# Nanobody design against ribosomal protein mL53

The target is large ribosomal subunit protein mL53 from Schizosaccharomyces: MIFGYINKLSILNVNPFSKASQSAKLLLAVASKETSNSLYGLNLITSLASKDTNSKPSVEVVYKDGKKLTVDPTKMNIGRLTELIDDYSKTLKFKEMMQK

The starting nanobody, numbered sequentially like the target: QVQLVESGGGSVQAGGSLRLSCAASGSTFSINAMAWFRQAPGKGREGVAVIDKDGIIWDAVKGRFTISQDNAKNTLYLQMNSLKPEDTAMYYCAATTSRRPPFLLPEPEDYDYWGQGTQVTVSS

Folding the sequences together gives this model.
Amino acid sequence: MIFGYINKLSILNVNPFSKASQSAKLLLAVASKETSNSLYGLNLITSLASKDTNSKPSVEVVYKDGKKLTVDPTKMNIGRLTELIDDYSKTLKFKEMMQK
Amino acid sequence: QVQLVESGGGSVQAGGSLRLSCAASGSTFSINAMAWFRQAPGKGREGVAVIDKDGIIWDAVKGRFTISQDNAKNTLYLQMNSLKPEDTAMYYCAATTSRRPPFLLPEPEDYDYWGQGTQVTVSS
């Protein structure tokens, strides 16, 4: 995964005991490892599902240019989720290279 | 074959809220993504938010604006909160029937159908 163009990653309302949250849990594991290893400036936000709110799981990505992607992680596997998040990072990398 | 009609524009003071609506008619079942664009005087059209048929949302305005659809997906909404004078622009509803998803780069060239626009003016 490409984290260098992401300002904030929010992985919200995760049910740790649900298979439907598998892609969100895998994303959290990948992002947490990158944060502990040396990824500077990434703001990682997470929360667990609550009975009182009954809120649906959500993944929100705020990129360095301020744009935001929002997806329901229960609708896709980790491979698709990763691809979707990385697609805009690749666009930002290309735009950065073209600005001279 | 798709017609889009915006409403809900107007004048509001900074810090206020406004909700734009876009009614879609015609061959709406073929719509793959809908978007809001805006154009300030002397500038090009820029993407504000996109929602596709799978519910993936792209947002260019740091969480102050929320795009949504009704259950029939015939009406698109833009909830605009914490408005600033720089949000002053003509706002356009747009739709595409292309099977390629344009949501990663919401460029005007990727959208086939456009409304007439609704003016939003934010005064200090």

All structures and binding effects here are computed, and none has been checked by experiment.

## Round 1: I56T + D59Y

In the nanobody's CDR2, I56 rests against target V71 and L84, while D59 touches target K68 and shares a backbone hydrogen bond with it. What happens with threonine and tyrosine in their places?

The variant scores below the starting design and is dropped. It has no reliable modeled pose. Threonine may cover the hydrophobic patch less well, but either mutation could be responsible.

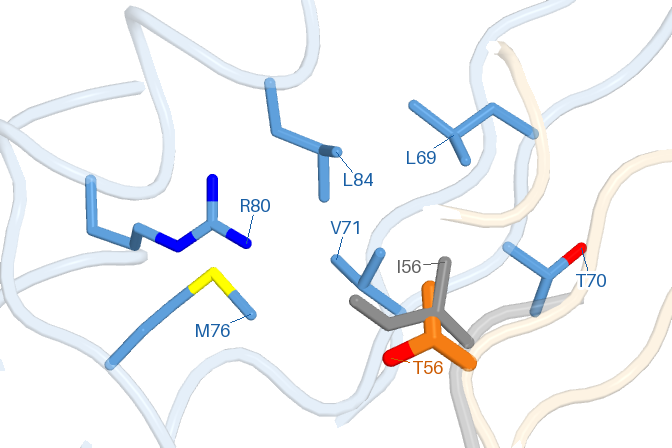
I56T overlaid on the earlier pose near V71 and L84, with the old side chain gray, the new one orange and target residues blue. Here and below, any dashes link polar atoms that lie close in one sampled model; the text follows the consensus of the predictions, so the two can differ.

## Round 2: G55P

CDR2's G55 only grazes target T70. Can it become proline?

This brings a predicted loss, so glycine stays. The binder can no longer be placed with confidence, perhaps because the loop needs a backbone shape that is easiest for glycine.

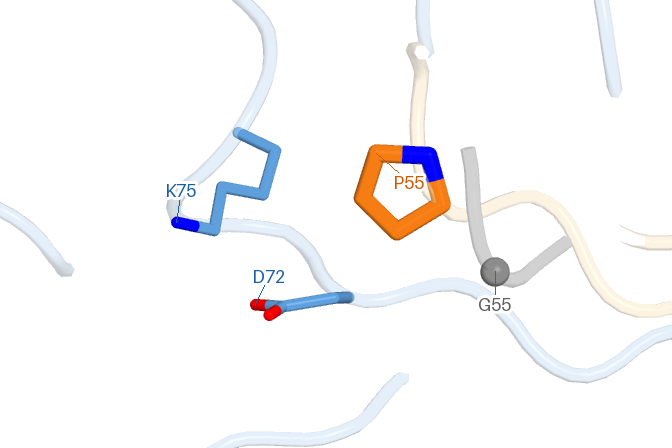
G55P near target D72 and K75.

## Round 3: L104I + Y111L

In CDR3, L104 brushes the target helix at D87 and Y88, and Y111 makes no lasting contact. How do isoleucine and leucine compare?

The pair gives a large predicted gain and becomes the best design so far. I104 now sits against target Y88, L111 remains off the interface, and binder W58 loses contact with target K67. A snugger fit against the tyrosine ring may help, though neither mutation is tested alone.

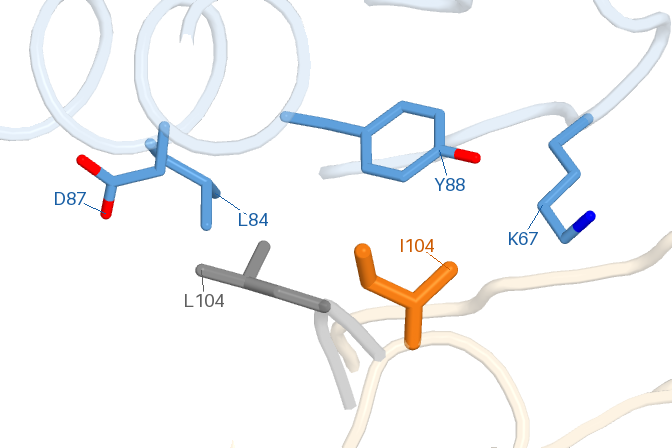
L104I with target K67, L84, D87 and Y88.

## Round 4: I56Y + D59S

Binder I56 lies against target V71 and L84, and D59 now adds a salt bridge to its backbone bond with target K68. What do tyrosine and serine do here?

They score far below the best design so far and are discarded. No dependable pose emerges. Serine cannot keep the salt bridge, and tyrosine may fit the patch poorly.

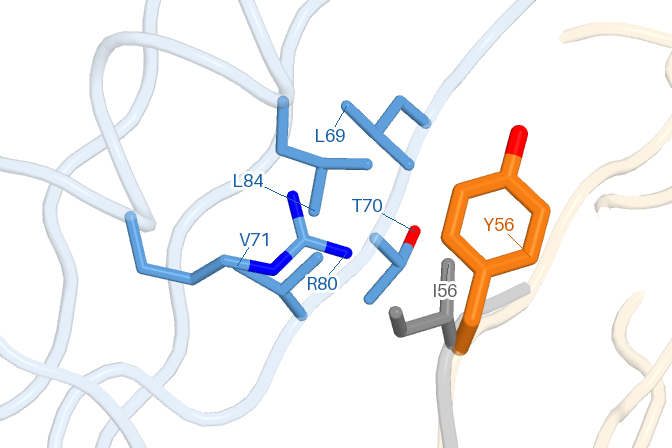
I56Y overlaid on the earlier pose beside target V71 and L84.

## Round 5: G55L + I104V

Binder G55 lightly touches target T70, and I104 leans on target Y88. What if the first grows to leucine and the second shrinks to valine?

A large predicted loss follows, and neither is kept. The binding position becomes uncertain. Leucine may restrict the loop, as proline may have done, but valine's shorter reach could also matter.

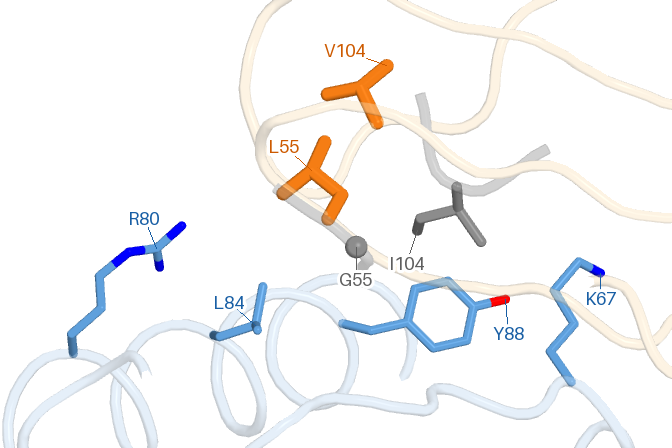
I104V + G55L overlaid on the earlier pose, with target K67, L84 and Y88.

## Round 6: I56L + D59L

Can leucine replace both binder I56, on target V71 and L84, and D59, paired with target K68?

This variant also scores far below the best design so far and is set aside, with no trustworthy pose. Leucine preserves hydrophobicity at 56 but changes the branching, and it removes the charge at 59. Either difference could count.

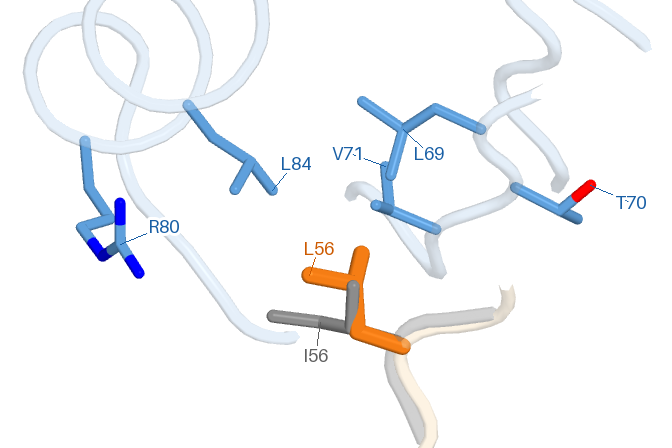
I56L overlaid on the earlier pose near target L69, V71 and L84.

## Round 7: I56S

What happens when binder I56 alone, spanning the target's strand residue V71 and helix residue L84, becomes serine?

The predicted loss is large, so isoleucine stays. This one mutation is enough to leave the pose unresolved. A small polar side chain probably cannot fill the hydrophobic space between strand and helix.

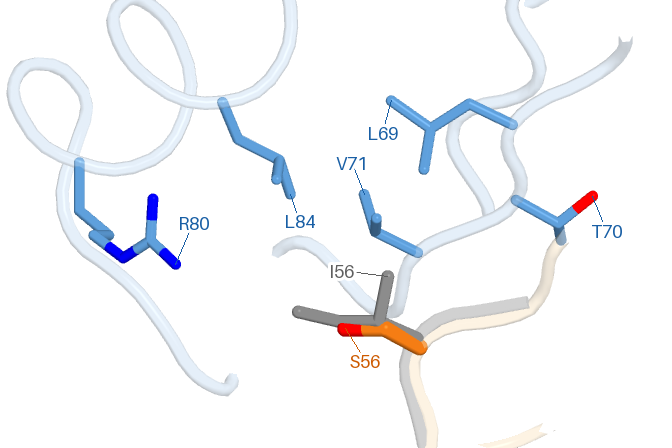
I56S overlaid on the earlier pose beside target V71 and L84.

## Round 8: W58F + P106M

CDR2's W58 nestles against target Y63, L69 and Y88, while CDR3's P106 has no consistent contact. How do phenylalanine and methionine fare?

They score far below the best design so far and are not retained. The model finds no convincing placement. A smaller ring may not span all three target residues, although methionine's share is unknown.

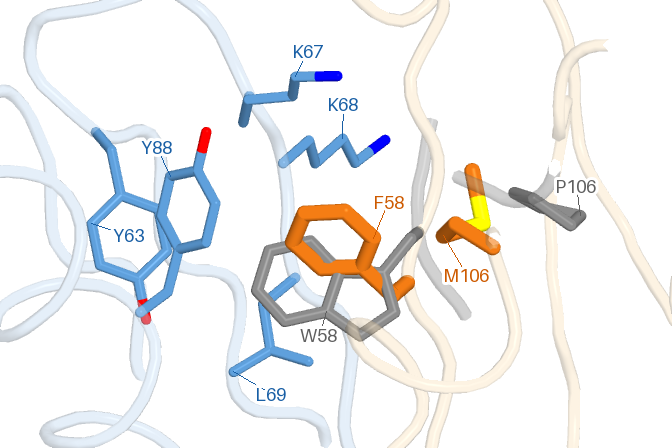
W58F + P106M with target Y63, L69 and Y88.

## Round 9: I57T + L105Y

CDR2's I57 touches target T70 and bonds to its backbone, and CDR3's L105 now rests on target K67. What comes of threonine and tyrosine?

The result is a large predicted loss, and both are dropped. No reliable pose remains. Threonine can form the same backbone bond, so altered side-chain packing at either position is a possible cause.

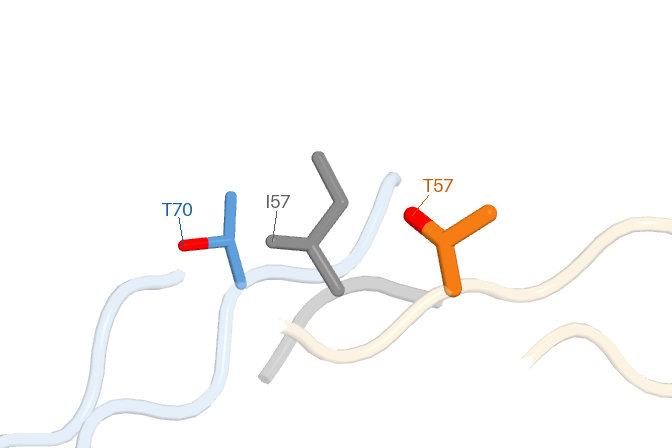
I57T beside target T70.

## Round 10: L105A

Does trimming binder L105, which lies against target K67, to alanine make a difference?

It scores below the best design so far, so leucine remains. A105 only skims target Y88, while binder W58 regains target K67 and framework K62 meets target G66. These additions apparently do not make up for leucine's lost bulk.

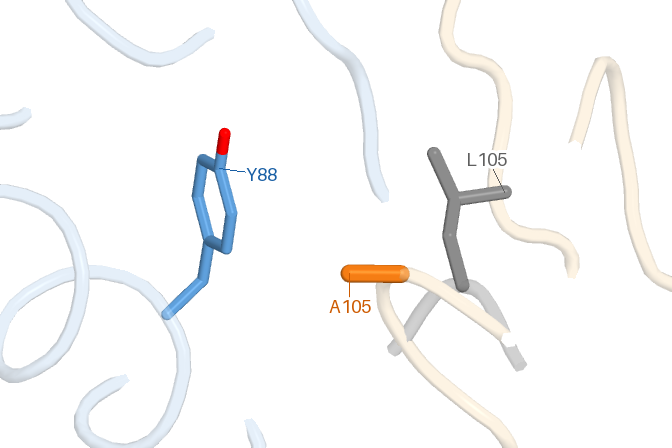
L105A near target Y88, with the old binder overlaid on the new pose.

## Round 11: I56Q + I57W

Binder I56 covers target V71 and L84, and I57 runs alongside target T70. What about glutamine and tryptophan?

This pair scores far below the best design so far and goes no further. Its pose is uncertain. Glutamine puts a polar group on a hydrophobic patch, and tryptophan might disturb the neighboring backbone pairing.

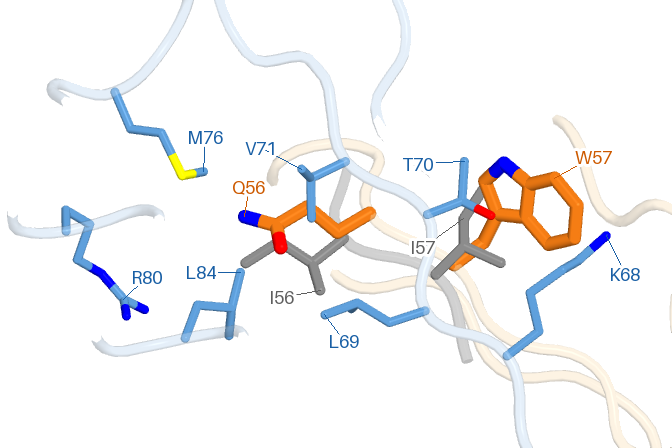
I56Q + I57W overlaid on the earlier pose, with target T70, V71 and L84.

## Round 12: I104E + D110K

In CDR3, I104 contacts target Y88, and D110 has no stable partner on the target. What follows from adding one charge and reversing another?

A predicted gain makes this the best design so far. E104 still lies against Y88, and K110 makes no lasting contact. Position 104 therefore need not be hydrophobic, but the contacts do not explain the gain or assign it to either mutation.

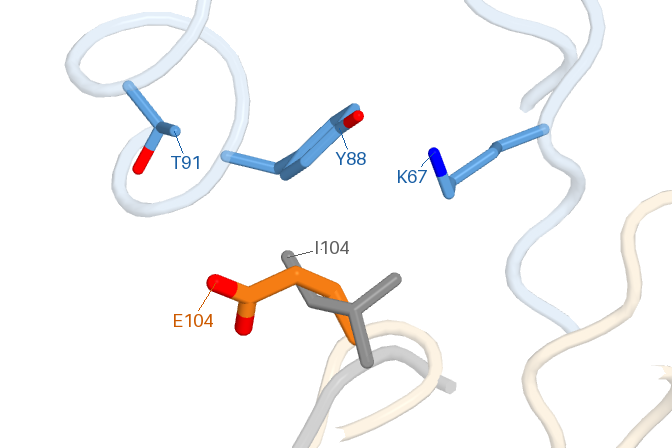
I104E with target K67, Y88 and T91.

## Round 13: W58F + E104D

Binder W58 meets target Y63, L69 and Y88, and E104 also touches Y88. Can both shrink while keeping their chemical character?

The predicted loss is large, and neither mutation carries forward. The binder cannot be reliably positioned. W58F is shared with round 8, which casts suspicion on the smaller ring without isolating it.

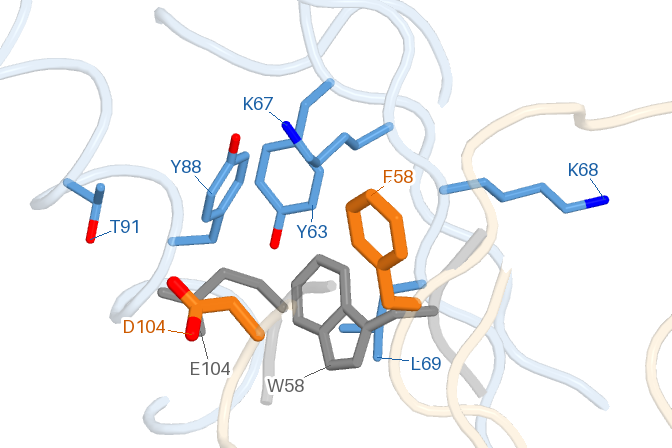
W58F + E104D overlaid on the earlier pose, with target Y63, L69 and Y88.

## Round 14: E109S

CDR3's E109 makes no regular contact with the target. Does serine change anything?

The variant scores about level with the best design so far and is not adopted. S109 also stays off the interface, which probably explains the indifference.

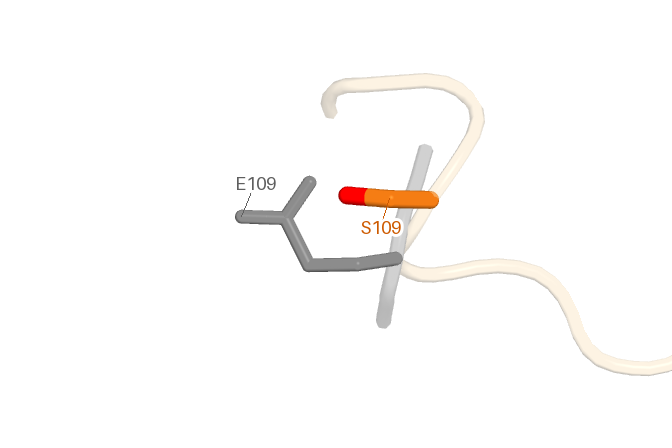
E109S, with no target residue close enough to draw.

## Round 15: I57Y + D59Q

Binder I57 and D59 bond to the target's backbone at T70 and K68, respectively, and D59 also forms a salt bridge with K68. How do tyrosine and glutamine perform?

They bring a large predicted loss and are discarded. No credible pose is found. Losing the charge or adding a bulky ring could unsettle the pairing with the target strand.

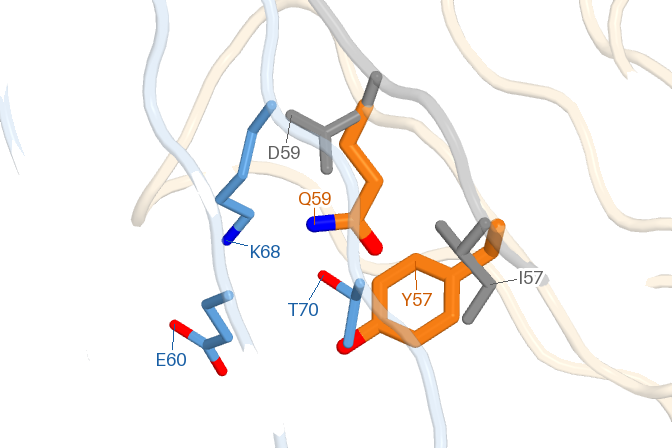
D59Q + I57Y overlaid on the earlier pose, with target E60, K68 and T70.

## Round 16: W58Y + E104L

Binder W58 sits among target Y63, L69 and Y88, with E104 also against Y88. What if they become tyrosine and leucine?

The variant scores far below the best design so far and is dropped, without a dependable pose. Leucine at 104 was compatible with the starting pose, so losing tryptophan's broad ring seems the likelier cause.

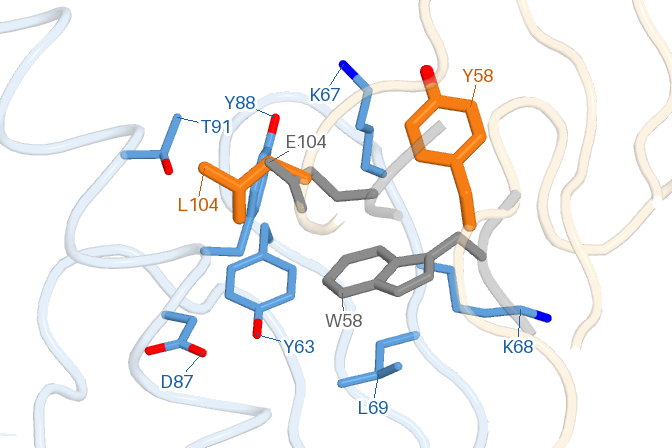
W58Y + E104L overlaid on the earlier pose, with target Y63, L69 and Y88.

## Round 17: P106A

CDR3's P106 has no persistent target contact. What does alanine do there?

It scores above the best design so far and is kept. A106 makes no steady contact either, but binder F103 gains target D87, W58 gains K67 and K62 gains G66, while binder E104 leaves target Y88. A small residue without proline's ring may let the loop settle differently.

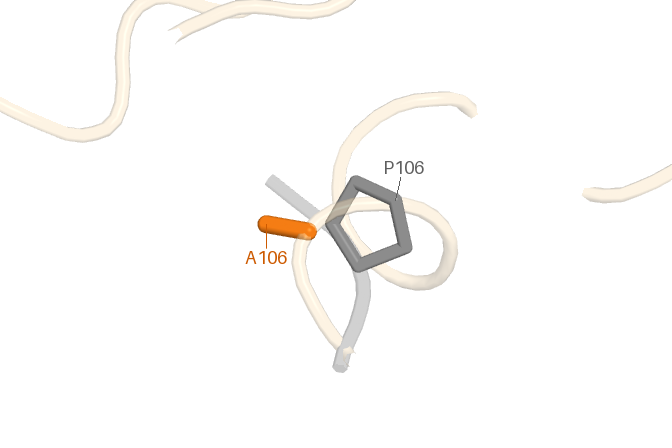
P106A, with no target residue close enough to draw.

## What the predictions favor

The best design overall carries L104E + P106A + D110K + Y111L. It scores far above the start and has a confidently modeled interface.

Its sequence is: QVQLVESGGGSVQAGGSLRLSCAASGSTFSINAMAWFRQAPGKGREGVAVIDKDGIIWDAVKGRFTISQDNAKNTLYLQMNSLKPEDTAMYYCAATTSRRPPFELAEPEKLDYWGQGTQVTVSS

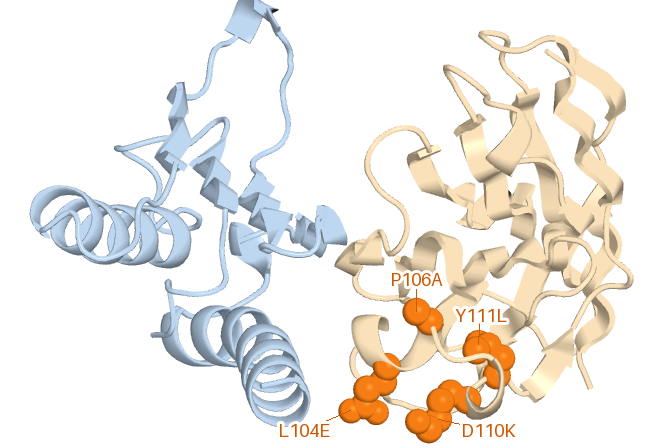
The final complex, with the target pale blue, the binder pale orange and the changed side chains as orange spheres.

The predictions favor an intact CDR2. Binder I57 and D59 pair with the target's backbone at T70 and K68. Position 56 suits a hydrophobic isoleucine against target V71 and L84, and position 58 suits tryptophan, whose ring reaches target Y63, K67, K68, L69 and Y88. At the edges, the binder's aromatic F103 rests on target D87 and Y88, and its K62 touches target G66.

Avoid proline at binder position 55, a small polar residue at 56 and alanine at 105, each a predicted loss on its own. Smaller rings at 58 and replacements at 57 or 59 also look unfavorable, though they appear only in paired mutations. The predicted gains all come from CDR3, where alanine at 106 helps without a steady target contact of its own.